Target: killer suppression protein HigA, from the Bacteroidota/Chlorobiota group (possibly one domain of the full protein): MNISYKNNKLSKTVTSPKDILKNYGTRAKLVNQRIEELKAASTLEVMRTLPRANCHELSGNRKGEFAVDISANHRIIFEPNHNPVPQKEDGGINWAEITDITILAIGEDYH
Starting binder, a 67-residue minibinder and the first parent: NNSSEFDREERERMIEMLREFAELNSDDEEVAEVLERAAEEYKGLDDEEEREDFHEYLIMFLAALAQ

Backbone model:
């Protein structure tokens, strides 16, 4: 998918292998792997085939945002970068039509 | 048991390697600091799966530095 970042500060944390190691330490491997998976996936639907990523839509106040795991307790948060966001007939987000995302956070803790 | 001793020896060897690379890269202060911090984080990492993931990343990173 086409990957954008919420701001330049966030994108700079993952520019190189050194940057990933510096900013994410022990989580560097999964941060790198999840970003590569998101880039390689043609649509968000492909992320369903990667069970270890645990890609899912958030609920409640965060409906429309998505997460993938980078540790037992930390995740990458992103949203579709489409206007309008593709929807199914039932009003749910159509993962198969999502080709563009914006990363909102890297290393957000689970609550 | 043998698995436990192998893990300890492998962990000690990785920590030593990270510190050796930090010395070899002492002219690049940022790289040296990143490597020293990685050694301390690795030393304190008790979870086996997290340590294995971190180890894989560190091997790749050190291989890239050696080029």
């Amino acid at each position: 998918m086409n990957i954008s970042y919420k701001n330049n500060k966030l994108s700079k944390t993952v520019t190189s292998p050194k940057d990933i190691l510096k900013n994410y330490g022990t989580r560097a491997k999964l941060v790198n792997q999840r970003i590569e998976e998101l880039k390689a996936a043609s649509t968000l639907e492909v992320m369903r085939t990667l069970p270890r990523a645990n890609c899912h839509e958030l609920s409640g106040n965060r409906k429309g945002e998505f997460a993938v795991d980078i540790s037992a307790n930390h995740r990458i948060i992103f949203e579709p970068n489409h206007n309008p966001v593709p929807q199914k007939e039932d009003g749910g987000i159509n993962w198969a039509e999502i080709t563009d995302i914006t990363i909102l956070a890297i290393g957000e803790d689970y609550h | 048991n043998n698995s436990s001793e192998f893990d300890r020896e492998e962990r000690e060897r990785m920590i030593e390697m990270l510190r050796e690379f930090a010395e070899l890269n002492s002219d690049d202060e940022e790289v040296a600091e990143v490597l020293e911090r990685a050694a301390e984080e690795y030393k304190g990492l008790d979870d086996e799966e997290e340590r294995e993931d971190f180890h894989e990343y560190l091997i790749m990173f050190l291989a890239a530095l050696a080029q």

Nothing here has been tested at the bench: the structures are computed, and each effect is called from how favorably a structure prediction model rates the interface.

## F54A

This replacement trims Phe54, on the binder's third helix, to alanine. The outcome is a large predicted loss, and the parent stays as it was.

In the parent, Phe54 packs against the target's Leu21, which is on a helix, and against Gly25 and Thr26 in the loop that follows. Ala54 keeps only the contact with Thr26. The likely reason is size: alanine is too small to replace the nonpolar surface that a phenylalanine ring offers to Leu21.

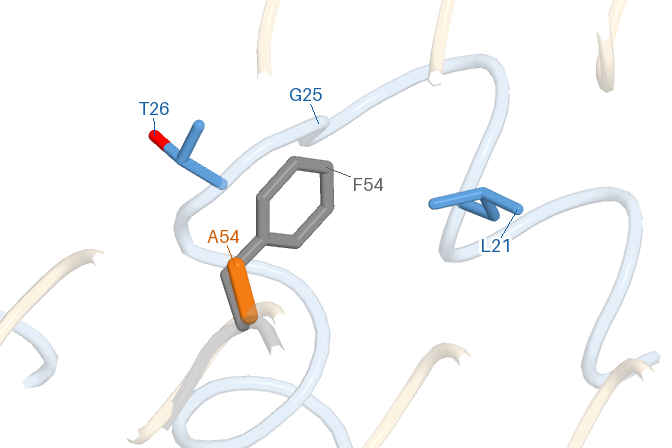
Close-up of F54A, with the old side chain in gray, the new one in orange and the target's Leu21, Gly25 and Thr26 in blue. Each close-up shows one of several predicted models, with close polar atoms joined by dashes; the text counts only contacts that most of the models share.

## R37L

Here Arg37, on the binder's second helix, becomes leucine. By the model, this design is less likely to bind than the parent, so arginine stays.

Arg37 is a marginal residue to begin with, making only faint contact with the target's Lys22. Leu37 makes no lasting contact with the target at all. So slight a contact hardly explains the loss. One possible reading is that a nonpolar side chain gains little where it has no nonpolar partner on the target.

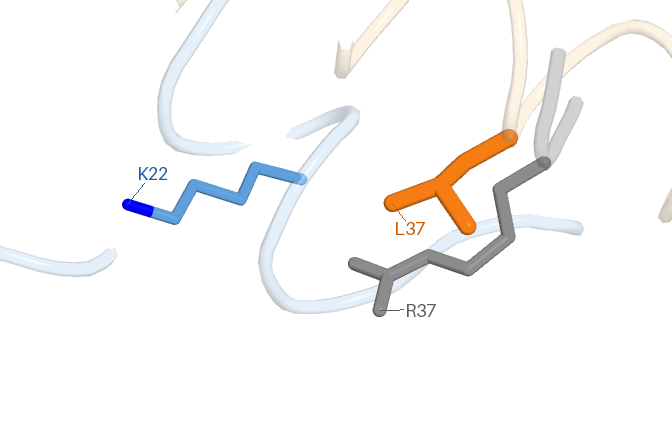
Close-up of R37L, with the target's Lys22.

## V31T

Val31 also sits on the second helix, and this replacement makes it a threonine. Predicted affinity is higher, and the design becomes the new parent, carrying Thr31 forward.

Val31 only grazes the target's Lys18, while Thr31 forms a hydrogen bond with it. Polarity probably matters here, since threonine can hydrogen-bond through its side chain and valine cannot. The gain comes despite some reshuffling nearby. Glu30 no longer packs against Lys18, and Asp53 and Glu56 lose their salt bridges with the target's Lys29, although Glu56 now packs against that lysine.

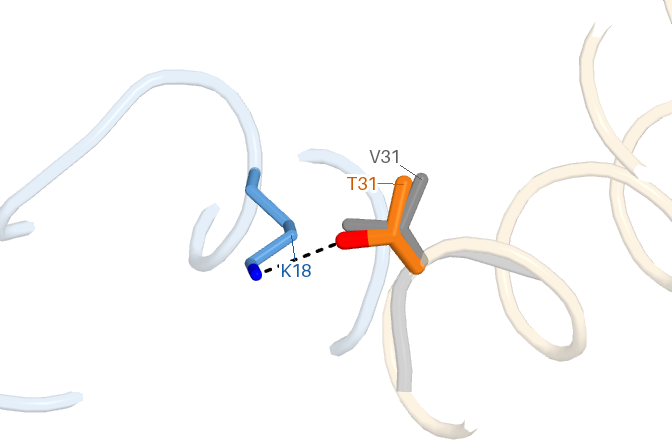
Close-up of V31T, with the target's Lys18.

## F54A, in the new parent

The Phe54 replacement comes round again, this time alongside Thr31. It is once more predicted to destabilize the complex badly, and the parent keeps its phenylalanine.

The contacts change much as before: Phe54 packs against the target's Leu21, Gly25 and Thr26, and Ala54 retains only Thr26. This time the binder's Glu56 also regains a salt bridge with Lys29. That extra charge pairing does not rescue the design, which suggests that the nonpolar bulk of Phe54 is worth more to the predicted interface.

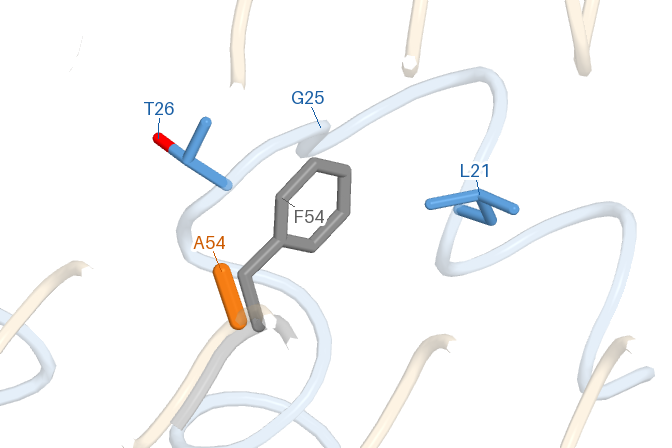
Close-up of F54A in the parent that carries Thr31, with the target's Leu21, Gly25 and Thr26.

## R37K

Arg37 is now exchanged for lysine, the other long, positively charged side chain. Predicted affinity is about level with the parent's, and the replacement is not kept.

Both residues do no more than brush the target's Lys22. Elsewhere, the binder's Glu56 picks up a salt bridge with Lys29, with no clear benefit. Since lysine keeps the charge and much of the length of arginine, a neutral result is unsurprising. Leucine, which keeps neither the charge nor the faint contact, did worse at this position in the earlier parent.

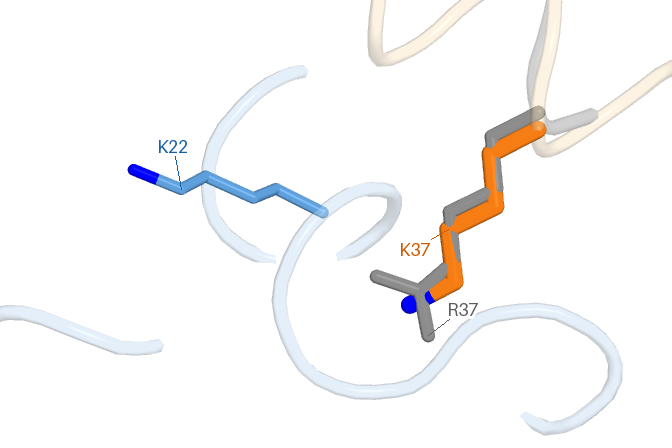
Close-up of R37K, with the target's Lys22.

## Y57R

Tyr57, on the third helix, becomes arginine. The model calls this a large loss, and tyrosine stays.

Tyr57 has the widest reach of any residue in the parent's interface. It packs against the target's Pro17, Ile20, Leu21, Ala28, Lys29 and Asn32, and its side chain hydrogen-bonds to the backbone of Pro17. With Arg57, the model no longer places the binder reliably, so no new contacts can be read. A plausible cause is charge: arginine brings a positive group to a largely nonpolar site that also contains a lysine.

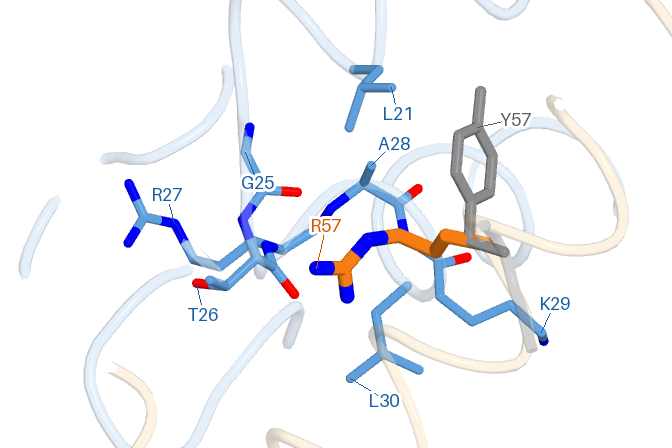
Close-up of Y57R, with the variant laid onto the earlier design's pose and the target's Leu21, Gly25, Thr26, Arg27, Ala28, Lys29 and Leu30 drawn.

## E56D

Glu56, next to Tyr57 on the third helix, is shortened to aspartate. The design is predicted to bind about as well as the parent, and glutamate is retained.

In the parent, Glu56 packs against the target's Lys29. Asp56 does the same and adds a salt bridge with that lysine. On paper this looks like an improvement, yet the prediction barely moves. Perhaps a charge pair with a single lysine adds little when the two side chains are already in contact.

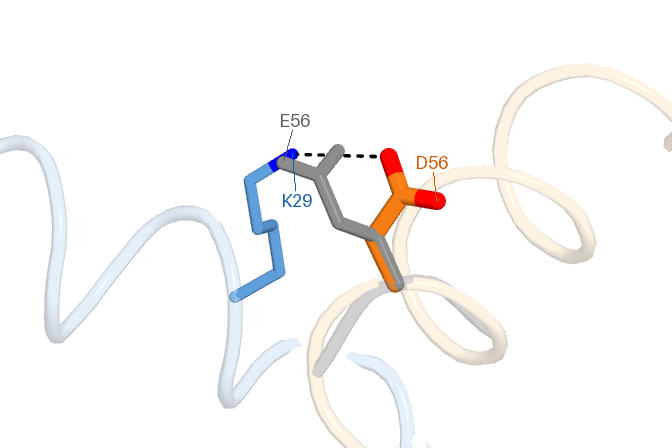
Close-up of E56D, with the target's Lys29.

## Y57H

Tyr57 is tested again, now as histidine, which is also aromatic but smaller and more polar. The predicted loss is again large, and the parent is unchanged.

What is at stake is the same broad set of contacts with Pro17, Ile20, Leu21, Ala28, Lys29 and Asn32 on the target, plus the hydrogen bond to the backbone of Pro17. The model finds no dependable placement for the His57 design either. An aromatic ring alone therefore seems not to be enough here, and the size of tyrosine probably counts as well.

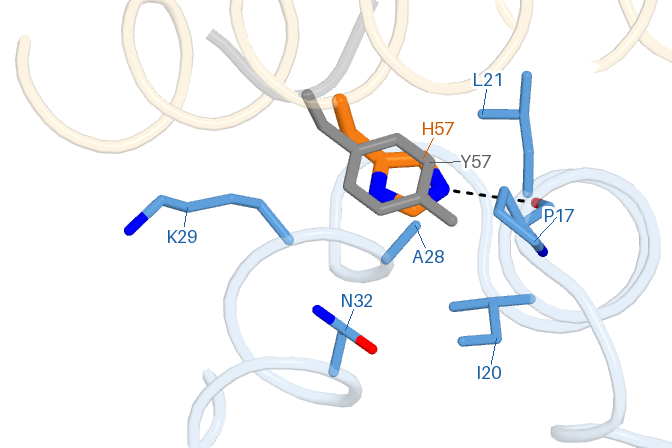
Close-up of Y57H, with the target's Pro17, Ile20, Leu21, Ala28, Lys29 and Asn32.

## A64L

Ala64 lies near the end of the third helix, and this replacement enlarges it to leucine. The design is more likely to bind, by the model, and it becomes the parent, now carrying both Thr31 and Leu64.

Ala64 has no lasting contact with the target. Leu64 packs against Pro17, and the binder's Met60, one helical turn earlier, begins to pack against the same proline. The probable benefit is nonpolar surface: leucine offers Pro17 much more of it than alanine can.

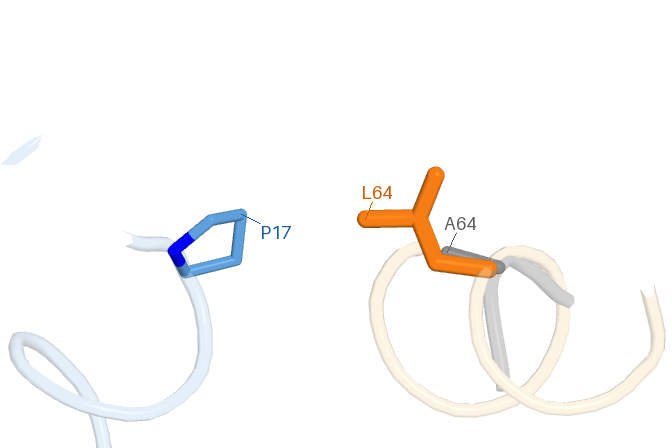
Close-up of A64L, with the target's Pro17.

## E41Q

Glu41, toward the end of the second helix, becomes glutamine, which is similar in size but uncharged. The model sees no real difference, and glutamate remains in the parent.

Glu41 lies at the edge of the interface, only skimming the target's Gly25 and Thr26, and Gln41 does likewise. Neither of those target residues is charged, so it makes sense that removing the negative charge costs little.

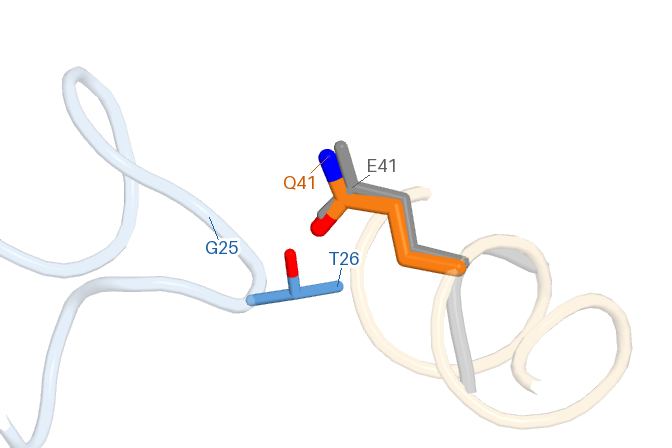
Close-up of E41Q, with the target's Gly25 and Thr26.

## E56D, in the new parent

The shorter acid at position 56 gets a second test, now with Leu64 in place. Predicted affinity is again essentially the same, and Glu56 stays.

Glu56 packs against the target's Lys29, whereas Asp56 forms a salt bridge with it and no longer packs there. One kind of contact has been exchanged for another, with the same lysine as partner. Both side chains are acidic and suit a positively charged neighbor, which may be why the model hardly separates them.

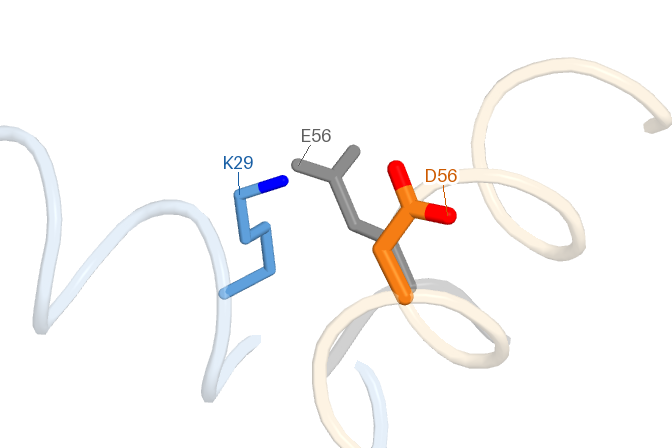
Close-up of E56D in the parent that carries Leu64, with the target's Lys29.

## E41T

Position 41 now receives threonine, which is smaller than glutamate and uncharged. The prediction holds steady, and the parent does not change.

Thr41 still touches the target's Thr26 lightly but loses the slight contact with Gly25. Meanwhile, the binder's Asp53 gains a salt bridge with Lys29. None of this shifts the outcome noticeably. Like glutamine before it, threonine suggests that this position contributes little, whether its side chain is long or short.

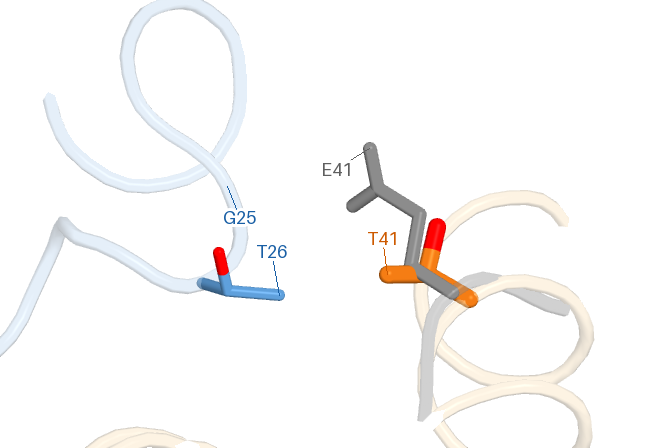
Close-up of E41T, with the target's Gly25 and Thr26.

## Y57T

Tyr57 is replaced once more, by threonine, which keeps a hydroxyl group but has no ring. The complex is predicted to be strongly destabilized, and tyrosine is kept.

The parent's contacts here are as before: packing against the target's Pro17, Ile20, Leu21, Ala28, Lys29 and Asn32, and a hydrogen bond to the backbone of Pro17. With Thr57 the binder again has no trustworthy placement. Threonine is probably just too small to cover so many target residues, even though it can still hydrogen-bond.

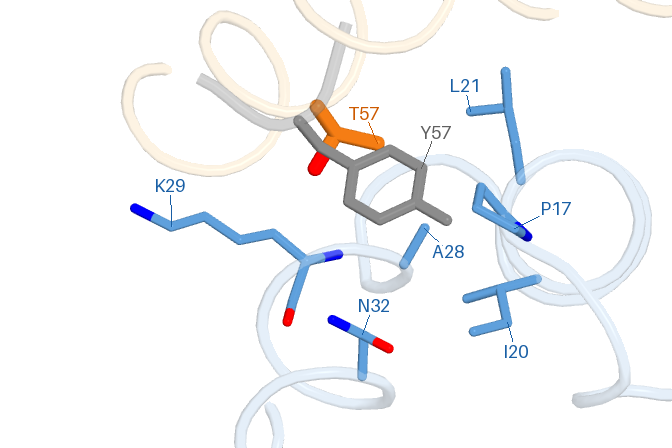
Close-up of Y57T, with the target's Pro17, Ile20, Leu21, Ala28, Lys29 and Asn32.

## E56Q

Glu56 becomes glutamine, which removes its charge while nearly preserving its size. The design comes out level with the parent in predicted affinity, and glutamate is retained.

Glutamine packs against the target's Lys29 just as glutamate does. In this parent Glu56 has no salt bridge to lose, so the neutral outcome fits the contacts. It also suggests that a negative charge at this position is optional.

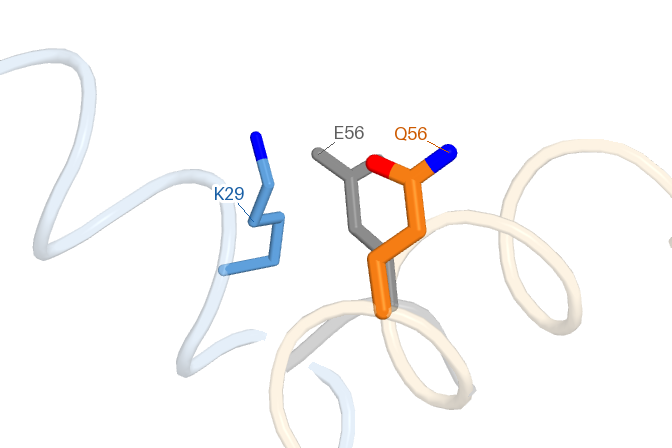
Close-up of E56Q, with the target's Lys29.

## E56P

The same position now takes proline. This time the predicted loss is large, and the parent stands.

Pro56 makes only slight contact with the target's Lys29. Farther along, Met60 stops packing against Pro17, while Asp53 starts to pack against Leu30. The weaker contact with Lys29 is probably not the main problem. Proline fits poorly in the middle of a helix, and this helix also carries Phe54, Tyr57 and Phe61, so a disturbance of the helix itself is the likelier cause.

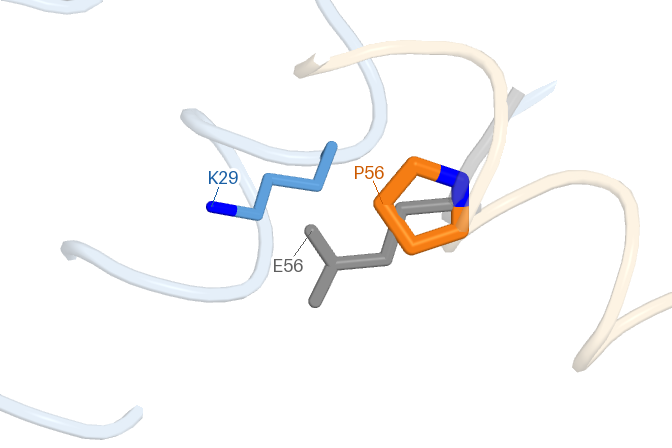
Close-up of E56P, with the target's Lys29.

## F61K

Phe61, one turn beyond Tyr57 on the third helix, is changed to lysine. The design is much less likely to bind, by the model, and phenylalanine stays.

Phe61 packs against the target's Pro17, Lys18 and Leu21. The model cannot settle on a reliable placement for the Lys61 design, so there are no replacement contacts to compare. Charge and polarity offer a reasonable explanation: lysine swaps a nonpolar ring for a positive group, close to a target residue that is itself positively charged.

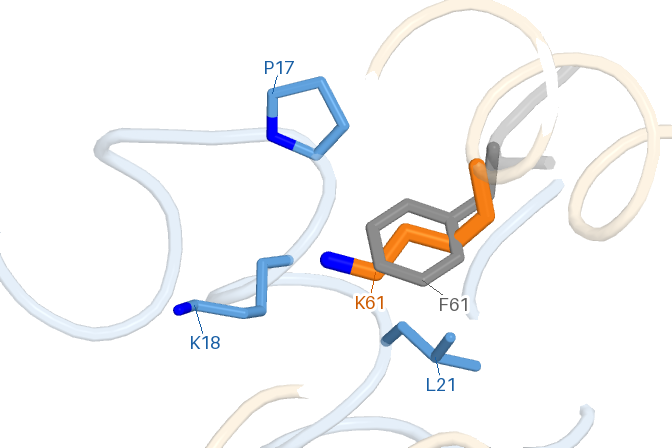
Close-up of F61K, with the variant laid onto the earlier design's pose and the target's Pro17, Lys18 and Leu21 drawn.

## A38V

Ala38, on the second helix, grows into valine. Predicted affinity is far lower, and alanine is kept.

Going by position 38 alone, this is puzzling. Ala38 hardly meets the target's Leu21, whereas Val38 packs against it. Glu41 also gains packing and hydrogen bonds at Thr26. On the other side of the ledger, Phe54 loses its contact with Gly25, and Leu58 loses its contact with Leu21. The contacts do not fully account for so large a drop, but the extra bulk may crowd the third helix's side chains out of their places.

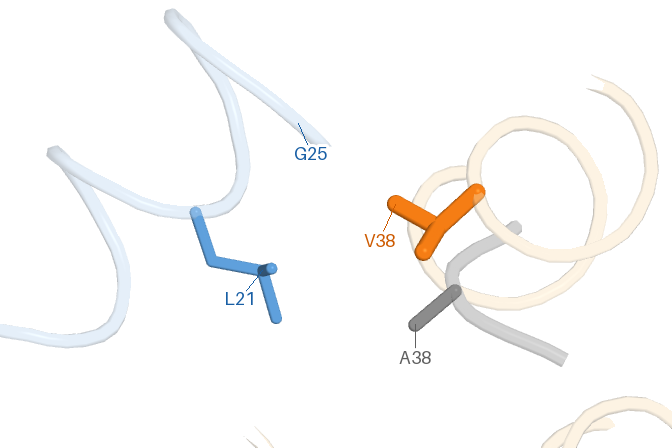
Close-up of A38V, with the target's Leu21 and Gly25.

## E16A

Glu16, on the first helix, is cut back to alanine. The model rates the two designs about equally, and the parent keeps its glutamate.

Neither Glu16 nor Ala16 has a lasting contact with the target, and no other contact changes. A residue this far from the interface would be expected to have little direct influence on binding, whatever its charge or size.

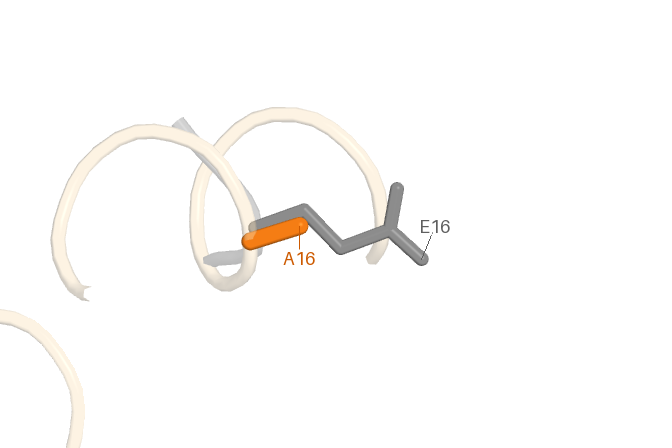
Close-up of E16A, where no target residue is close enough to be drawn.

## V34I

Val34, on the second helix, is extended to isoleucine. There is no meaningful predicted change, and valine remains.

Both side chains pack against the target's Lys18, Leu21 and Lys22. The isoleucine design also shows new contacts around them: Asp28 forms a salt bridge with Lys18, Glu30 packs against Lys18, and the side chain of Arg37 hydrogen-bonds to the backbone of Lys22. Even so, the prediction does not improve. Valine may already fill this nonpolar role well enough that a slightly larger side chain adds little.

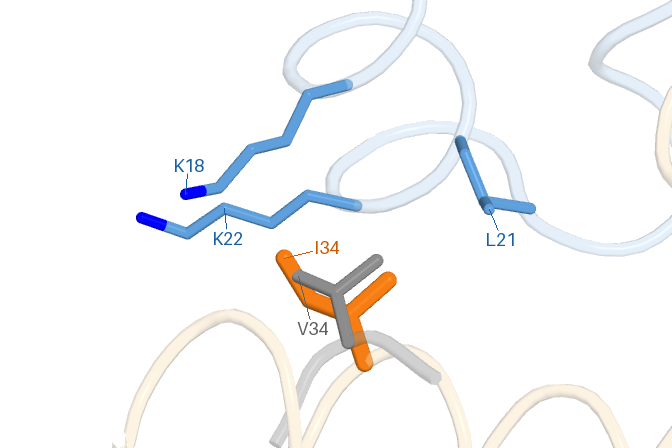
Close-up of V34I, with the target's Lys18, Leu21 and Lys22.

## The final design

The best design is the parent carrying V31T + A64L, and its predicted improvement over the starting binder is large. The model places it with confidence: NNSSEFDREERERMIEMLREFAELNSDDEETAEVLERAAEEYKGLDDEEEREDFHEYLIMFLALLAQ

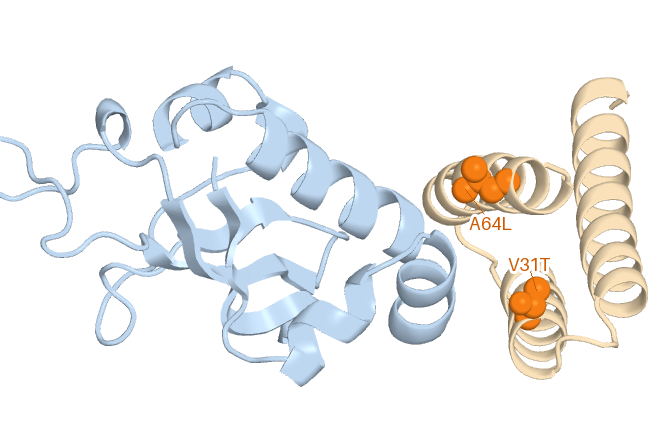
The whole final complex, with the target in pale blue, the binder in pale orange and the side chains that differ from the start as orange spheres.

## What this target wants from a binder

The predictions favor a binder whose third helix presents a nonpolar face to the target's Pro17, Leu21 and the Gly25–Thr26 loop. Tyr57 is its center. Arginine, histidine and threonine all fail there by a wide margin, so the safest choice is a large aromatic side chain that can also hydrogen-bond to the backbone of Pro17. Phe54 and Phe61 call for nonpolar bulk: alanine is too small at 54, and lysine is a poor choice at 61. At position 64, leucine is favored over alanine, apparently because it extends the packing onto Pro17.

The second helix faces the target's Lys18 and Lys22. Threonine at 31 is favored over valine, probably for its hydrogen bond to Lys18. Position 34 accepts either valine or isoleucine. Position 38 is best left small, since valine there brings a large predicted loss that the contacts only partly explain. At 37, arginine and lysine are equivalent and leucine is worse, though the reason is uncertain.

Glutamate, aspartate and glutamine all serve at position 56 beside Lys29, but proline should be avoided. Salt bridges with Lys29 come and go across these designs without a matching change in outcome, so they look secondary to the nonpolar contacts. Positions 41 and 16 tolerate the changes tried, which makes them poor places to look for predicted gains but reasonable ones to adjust for other purposes.